# Design review: a helical minibinder against a LysR-type HTH domain protein

The target was an HTH lysR-type domain-containing protein from Pseudomonadota.

Target sequence: MNLETKWLEDFVALANTRSFSASARQRHVTQPAFSRRIRALEQAVDVTLVDRSTTPIGLTPEGQLFLVTARNLVEQLNESLSHLRGLSIANEALDIVAAHSPGVEFYPPWISRLQQGLGNCQLA

Starting design: SIEEARREAEEAARRGDIAKLADILEGALRRLRRVVASGDPELEEEIEELYHLNLGIAVMIIHVYRAQAASQ

Predicted starting complex, target first:
């Protein structure tokens, strides 16, 4: 599976802004280029993640499940790069999260809901 | 091990066991977080392997979820 990290960052940005134009600006690409990168992600995973039929843009149920992992992976990669470079910015952000909810906030809550929901089909 | 987790995930995906996939993913995400938090540059290869493991399991989950939703 050939999946580029930048596509995960694009997907997370789209989920946060709910706007192709706003996300494209944040990712420093044109809107048509951004849209093609989101479609490339969907093609690579062979699942539709974005619900383009709504305004503002939403996520499919599969997209909502995938987002939790995508956010975590992007966060961990950014933190890893900061540790390798010795930058203090990521340490400050990590200290803030750890001070409020040490260790617990890094467990995606959807995993527990997914386990419970799959037994009851609540995630559909 | 990472290889063991991948094998277990593939088996769970073949039988459509999303609950098991979610359990494996939770463990793999927790492990990735711990390795990243260590700040040990010698673990860079393990971080890359864990990244791909987590991504692969997440893809397995959405495929199984879609297939089960379609059959309902």
């Amino acid at each position: 599976m050939n999946l580029e990290t930048k596509w995960l960052e694009d997907f997370v940005a789209l989920a946060n802004t709910r706007s192709f134009s706003a996300s494209a600006r944040q990712r420093h690409v044109t809107q048509p280029a951004f849209s093609r990168r989101i479609r490339a992600l969907e093609q690579a995973v062979d699942v539709t993640l974005v619900d383009r039929s709504t305004t503002p843009i939403g996520l499919t149920p599969e997209g909502q499940l995938f987002l939790v992992t995508a956010r975590n992976l992007v966060e961990q990669l950014n933190e890893s790069l900061s540790h390798l470079r010795g930058l203090s910015i990521a340490n400050e952000a990590l200290d803030i999260v750890a001070a409020h909810s040490p260790g617990v906030e890094f467990y995606p809550p959807w995993i527990s809901r997914l386990q419970q929901g799959l037994g009851n089909c609540q995630l559909a | 091990s990472i290889e063991e987790a991948r094998r277990e995930a593939e088996e769970a995906a073949r039988r459509g066991d999303i609950a098991k996939l979610a359990d494996i993913l939770e463990g793999a995400l927790r492990r990735l977080r711990r390795v990243v938090a260590s700040g040990d540059p010698e673990l860079e290869e393990e971080i890359e392997e864990l990244y791909h493991l987590n991504l692969g399991i997440a893809v397995m989950i959405i495929h199984v979820y879609r297939a089960q939703a379609a059959s309902q």

The 72-residue binder sat on the target through its second and third helices. On helix 2, Leu29, Leu32, Arg33 and Val36 lay along target Asn72, Gln76, Glu79 and Ser80. On helix 3, Tyr51, Leu55, Ala58 and Ile62 covered a hydrophobic surface including target Val45, Phe66, Leu73 and Leu77, while His63 and Arg66 hydrogen-bonded to the backbone of target Val45 and Asp46.

All structures and binding outcomes here were computed, and none was measured. Each step mutated the best design so far, called the reference.

## Step 1: p.Leu32Met and p.Tyr51Leu

Incorporating p.Leu32Met and p.Tyr51Leu was predicted to reduce affinity sharply. Met32 added target Leu73 and Leu77 to the existing Gln76 contact. Leu51 kept only target Leu73, losing the tyrosine's hydrogen bond to Thr5 and its packing against Leu8 and Leu77. Losing the ring plausibly hurt, although the mutations were not separated. Neither was kept.

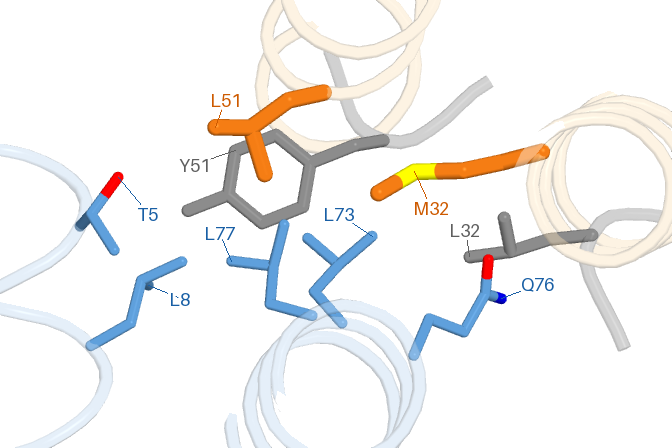
Binder p.Tyr51Leu and p.Leu32Met near target Thr5, Leu8, Leu73, Gln76 and Leu77, with old side chains gray, new ones orange and target residues blue. In every panel, a dashed line is a polar contact in that particular model; a bond that most other predictions lack is treated as absent in the text.

## Step 2: p.Ala37Leu

The binder bearing p.Ala37Leu was expected to engage the target far less tightly than the reference. Ala37, on helix 2, had only grazed target Glu79 and His83. The variant had no reliable pose, so contacts could not explain the loss. Alanine stayed.

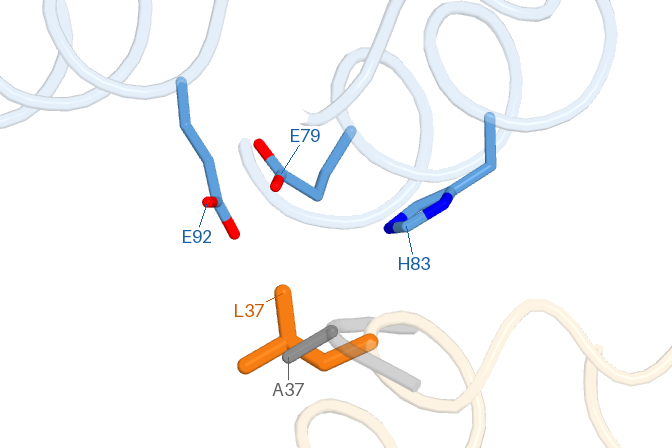
Binder p.Ala37Leu with target Glu79, His83 and Glu92.

## Step 3: p.Ala22Ile

Predicted affinity following p.Ala22Ile fell steeply. Ala22, on helix 2, had rested against target Leu114, and the variant could not be placed with confidence. A bulkier, beta-branched side chain may have fitted the helix or the interface poorly. It was dropped.

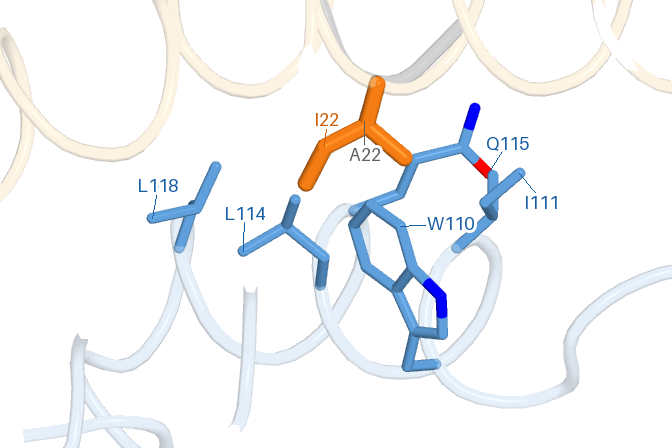
Binder p.Ala22Ile, laid onto the earlier pose, near target Trp110, Ile111 and Leu114.

## Step 4: p.Ala58Leu

With p.Ala58Leu, the binder was predicted to bind much more weakly. Ala58 had nestled against target Phe66 and Thr69 in the middle of helix 3. No dependable complex emerged with leucine, suggesting little spare room there. The starting design remained the reference.

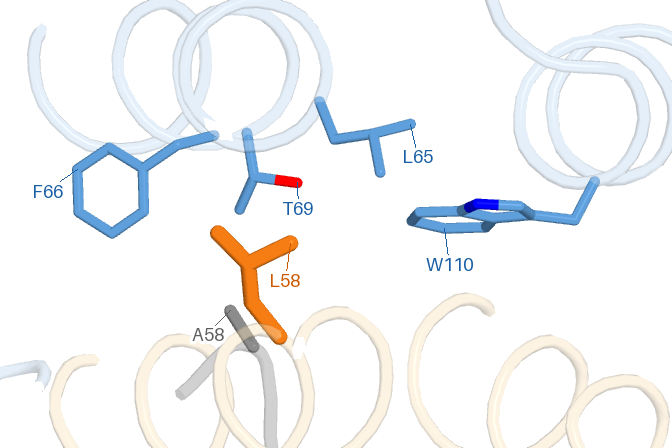
Binder p.Ala58Leu with target Leu65, Phe66, Thr69 and Trp110.

## Step 5: p.Asn54Ser and p.Val59Ile

The computed verdict on p.Asn54Ser and p.Val59Ile was improved binding. On helix 3, Asn54 had packed against target Leu73, whereas serine only brushed Thr69 and Leu73. Ile59 kept valine's partners, target Met1 and Val45, and binder Ala22 lost target Leu114. Less polar bulk at 54 or fuller packing at 59 could have helped, but neither was isolated. Both entered the reference.

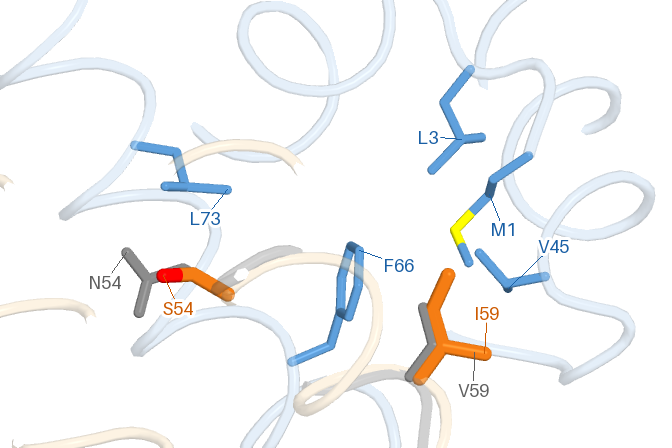
Binder p.Val59Ile and p.Asn54Ser with target Met1, Leu3, Val45, Phe66 and Leu73.

## Step 6: p.Leu25Ser

The p.Leu25Ser variant was modelled as stabilizing for binding. In the reference, Leu25 on helix 2 made only glancing contact with target Thr69 and Leu114, and serine just skimmed Thr69. The pose shifted: binder Val36, Met60 and Ile61 gained target Gln76, Leu123 and Leu65, respectively, while binder Ile59 lost target Met1. The benefit probably came from this reseating rather than from serine's own contact. This variant became the reference.

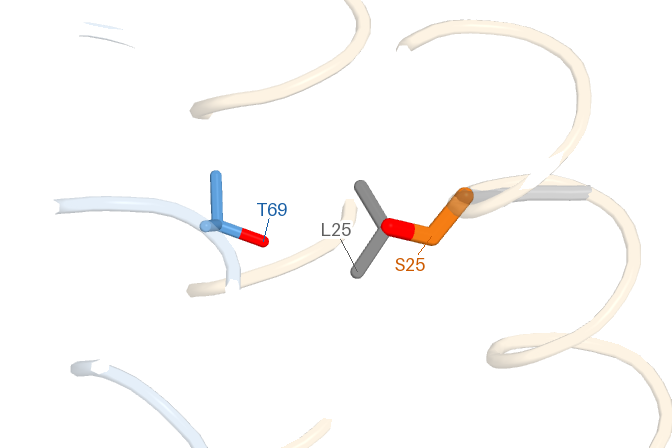
Binder p.Leu25Ser beside target Thr69, with the old binder laid onto the new pose.

## Step 7: p.Ala37Glu and p.Gly56Trp

Incorporating p.Ala37Glu and p.Gly56Trp was expected to reduce affinity. Ala37 had lightly touched target His83, but glutamate found no stable partner. On helix 3, Trp56 packed against target Trp110, where glycine had merely grazed Leu123. The pose moved, and binder Met60 lost target Leu123. Either mutation could have been responsible, and both were discarded.

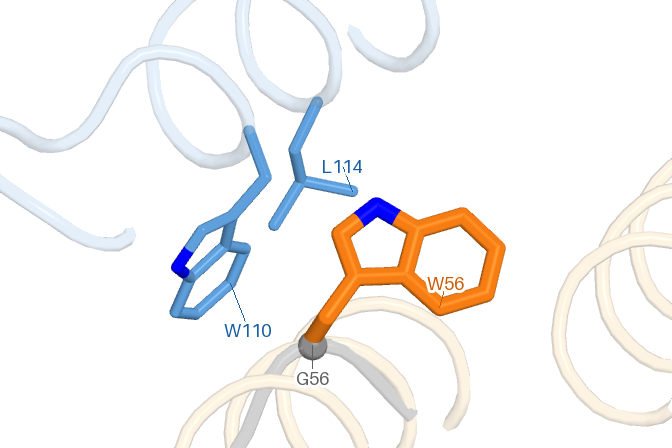
Binder p.Gly56Trp near target Trp110 and Leu114, with the old binder laid onto the new pose.

## Step 8: p.Met60Tyr and p.Arg66Lys

The binder bearing p.Met60Tyr and p.Arg66Lys was predicted to engage far less tightly than the reference, and its placement was uncertain. Met60 had contacted target Leu123, while Arg66 had lain against target Glu62 and bonded to the Asp46 backbone. Lysine preserved the charge without arginine's hydrogen-bonding geometry, though the tyrosine might also have interfered. Neither was retained.

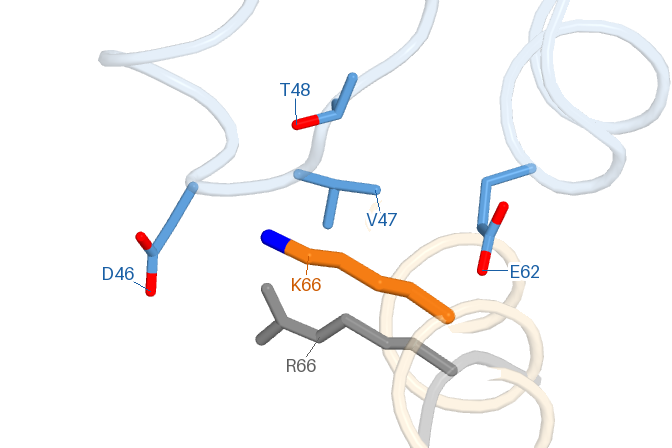
Binder p.Arg66Lys, laid onto the earlier pose, near target Asp46, Val47 and Glu62.

## Step 9: p.Lys20Arg and p.Tyr51Phe

Computed affinity following p.Lys20Arg and p.Tyr51Phe was roughly maintained. Neither residue at helix 2 position 20 held a target contact. Tyr51 by now packed against target Leu73, Leu77, Trp110 and Leu114. In a shifted pose, Phe51 kept the first two and exchanged the others for Thr5 and Leu8, apparently an even trade. The reference stood.

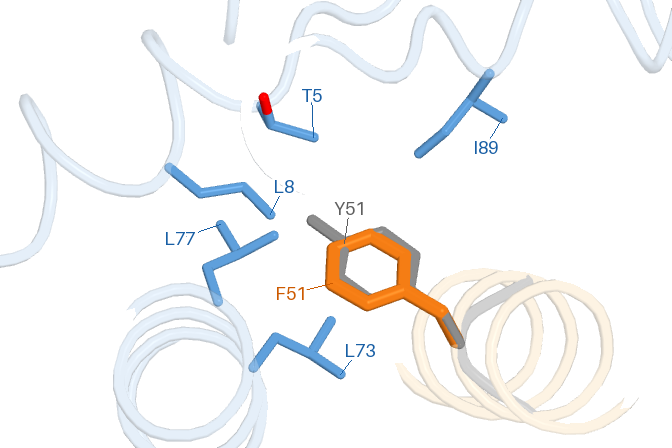
Binder p.Tyr51Phe near target Thr5, Leu8, Leu73 and Leu77, with the old binder laid onto the new pose.

## Step 10: p.Ser54Tyr and p.Arg66Glu

With p.Ser54Tyr and p.Arg66Glu, the binder was expected to bind far more weakly. Tyr54 filled out serine's slight contacts with target Thr69 and Leu73 and hydrogen-bonded to Asn72. Glu66 lost the bond to target Asp46 and put negative charge beside Glu62. The pose shifted, separating binder Ala58 from target Phe66, among other losses. Repulsion was a plausible cause, as was crowding at 54. Both were dropped.

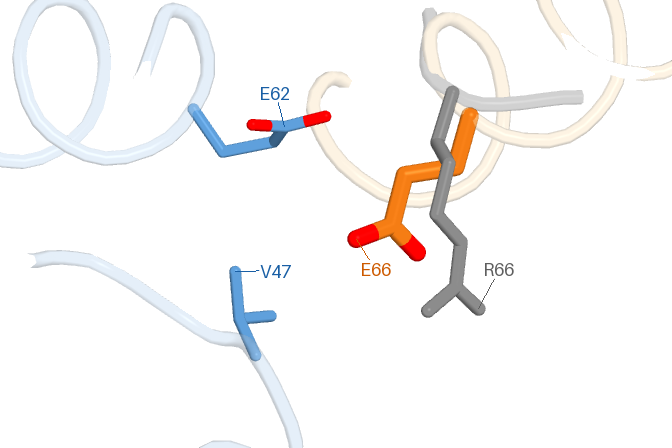
Binder p.Arg66Glu near target Val47 and Glu62, with the old binder laid onto the new pose.

## Step 11: p.Tyr51Phe

The predicted verdict on p.Tyr51Phe alone was essentially unchanged binding. Phenylalanine retained target Leu73, Leu77 and Leu114, lost Trp110, and gained Thr5 and Leu8. The ring therefore seemed to matter more than the hydroxyl in this hydrophobic patch. The reference kept tyrosine.

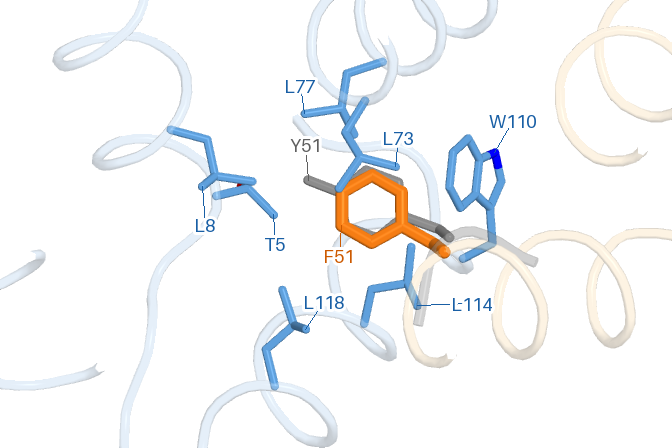
Binder p.Tyr51Phe among target Thr5, Leu8, Leu73, Leu77, Trp110 and Leu114.

## Step 12: p.Glu44Asp

The p.Glu44Asp variant was modelled as about neutral for binding. Early in helix 3, Glu44 had packed against target Pro109 and Trp110 and bonded to the Trp110 backbone. The shorter aspartate kept only the Trp110 packing, so that bond appeared dispensable, though contacts also changed elsewhere. Glutamate stayed.

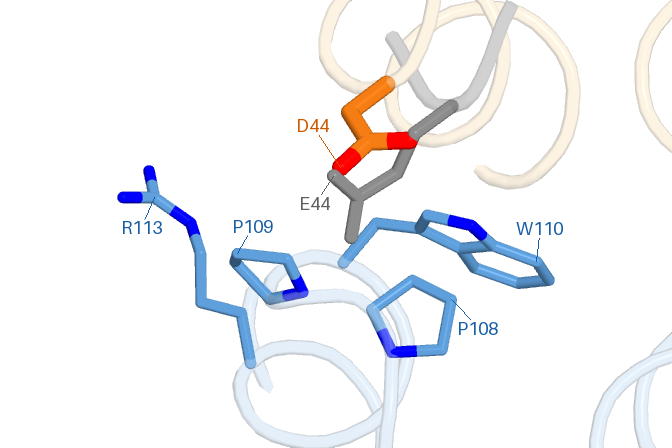
Binder p.Glu44Asp with target Pro108, Pro109, Trp110 and Arg113.

## Step 13: p.Leu29Met

Incorporating p.Leu29Met was predicted to leave affinity about the same. On helix 2, methionine kept leucine's contact with target Asn72 and also reached Leu73, while binder Met60 lost target Leu123. Either nonpolar side chain seemed adequate, and leucine remained.

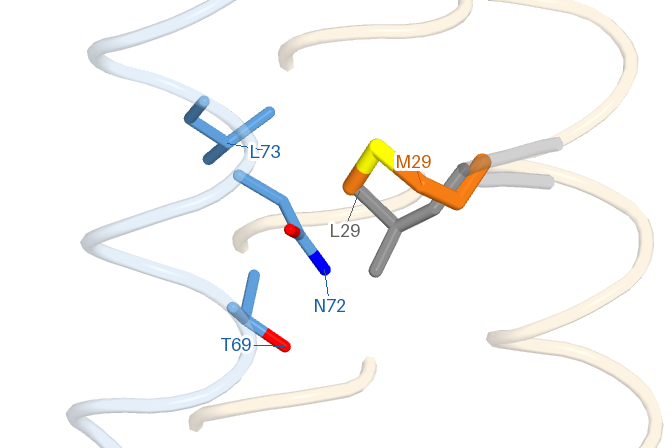
Binder p.Leu29Met with target Thr69, Asn72 and Leu73.

## Step 14: p.Tyr65Val

The binder bearing p.Tyr65Val was expected to engage much less tightly than the reference. Late in helix 3, Tyr65 had spanned target Pro61, Glu62 and Leu65. Valine reached only Leu65, probably leaving too much of that surface uncovered. It was not adopted.

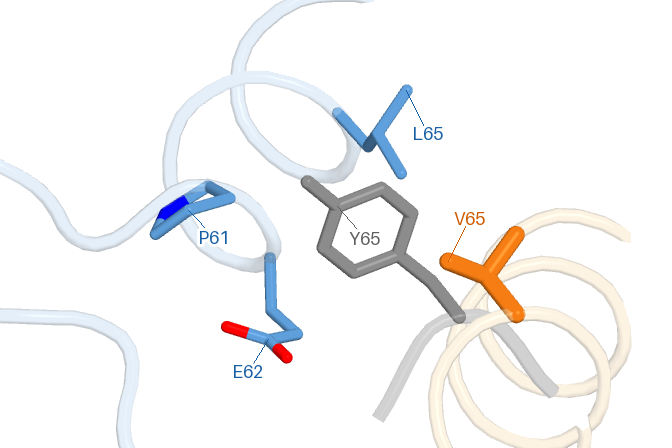
Binder p.Tyr65Val with target Pro61, Glu62 and Leu65.

## Step 15: p.Arg66Tyr

Predicted affinity following p.Arg66Tyr dropped sharply, and no convincing pose was found. This mutation isolated position 66. A rigid, neutral ring presumably could not replace a flexible cation that bonded to the target Asp46 backbone beside acidic Glu62. Arginine stayed.

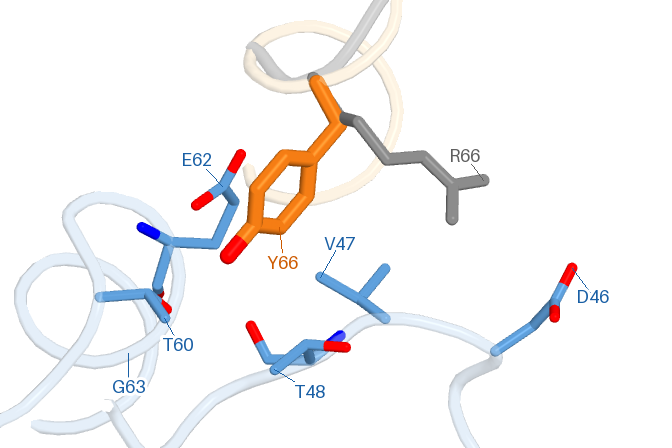
Binder p.Arg66Tyr, laid onto the earlier pose, near target Asp46, Val47 and Glu62.

## Step 16: p.Arg33Val and p.Arg66Asn

With p.Arg33Val and p.Arg66Asn, the binder was predicted to bind far more weakly, with no trustworthy pose. On helix 2, Arg33 had hydrogen-bonded to target Asn72 and packed against Gln76. Valine's side chain could not form that bond, and Asn66 probably lacked the reach to target Asp46. Their contributions were not separated, and neither was kept.

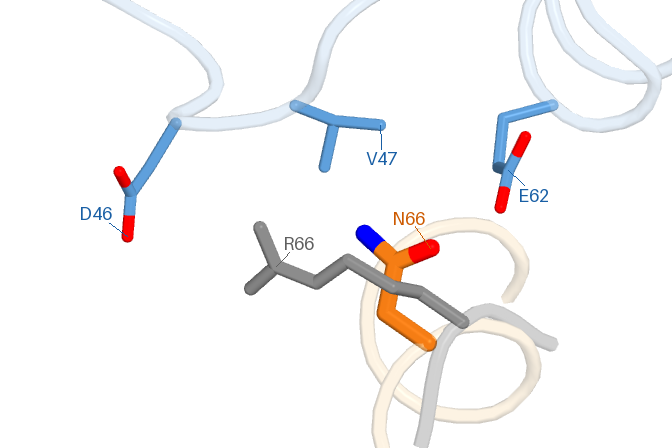
Binder p.Arg66Asn, laid onto the earlier pose, near target Asp46, Val47 and Glu62.

## The final design and what this target wants

The best design came from step 6 and carried p.Leu25Ser, p.Asn54Ser and p.Val59Ile. Its interface was confidently modelled, and its predicted binding was far better than the starting design's.

Final design: SIEEARREAEEAARRGDIAKLADISEGALRRLRRVVASGDPELEEEIEELYHLSLGIAIMIIHVYRAQAASQ

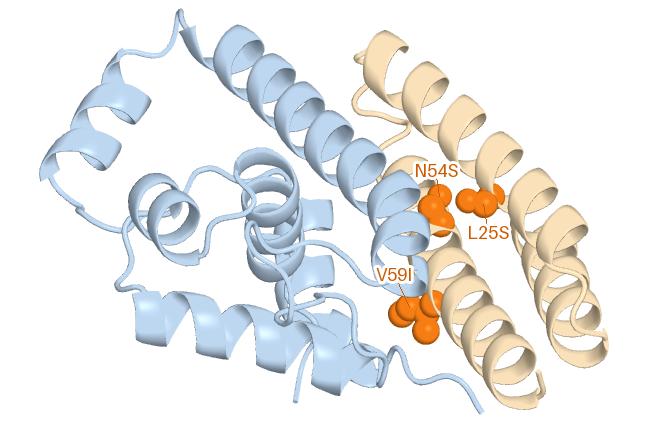
The final complex, with the target pale blue, the binder pale orange and side chains differing from the start as orange spheres.

The predictions favored an aromatic ring at binder position 51 over target Leu73 and Leu77, a broad side chain such as Tyr65 over target Pro61, Glu62 and Leu65, and Arg66 at the target Asp46 backbone. Every variant replacing Arg66 fared far worse, although only one changed it alone.

Binder Leu55, Ile59 and Ile62 supplied aliphatic packing across target Val45, Phe66 and Leu73. His63 and Arg33 added hydrogen bonds, and Glu48 formed a salt bridge with target Arg113. None of these was tested singly.

Elsewhere on the binder, the predictions favored small side chains: alanine at 22, 37 and 58, serine at 25 and, tentatively, serine at 54. Conservative swaps at 29 and 44 were tolerated. They argued against adding bulk at the small positions, trimming the rings at 51 and 65, or placing an acid beside target Glu62.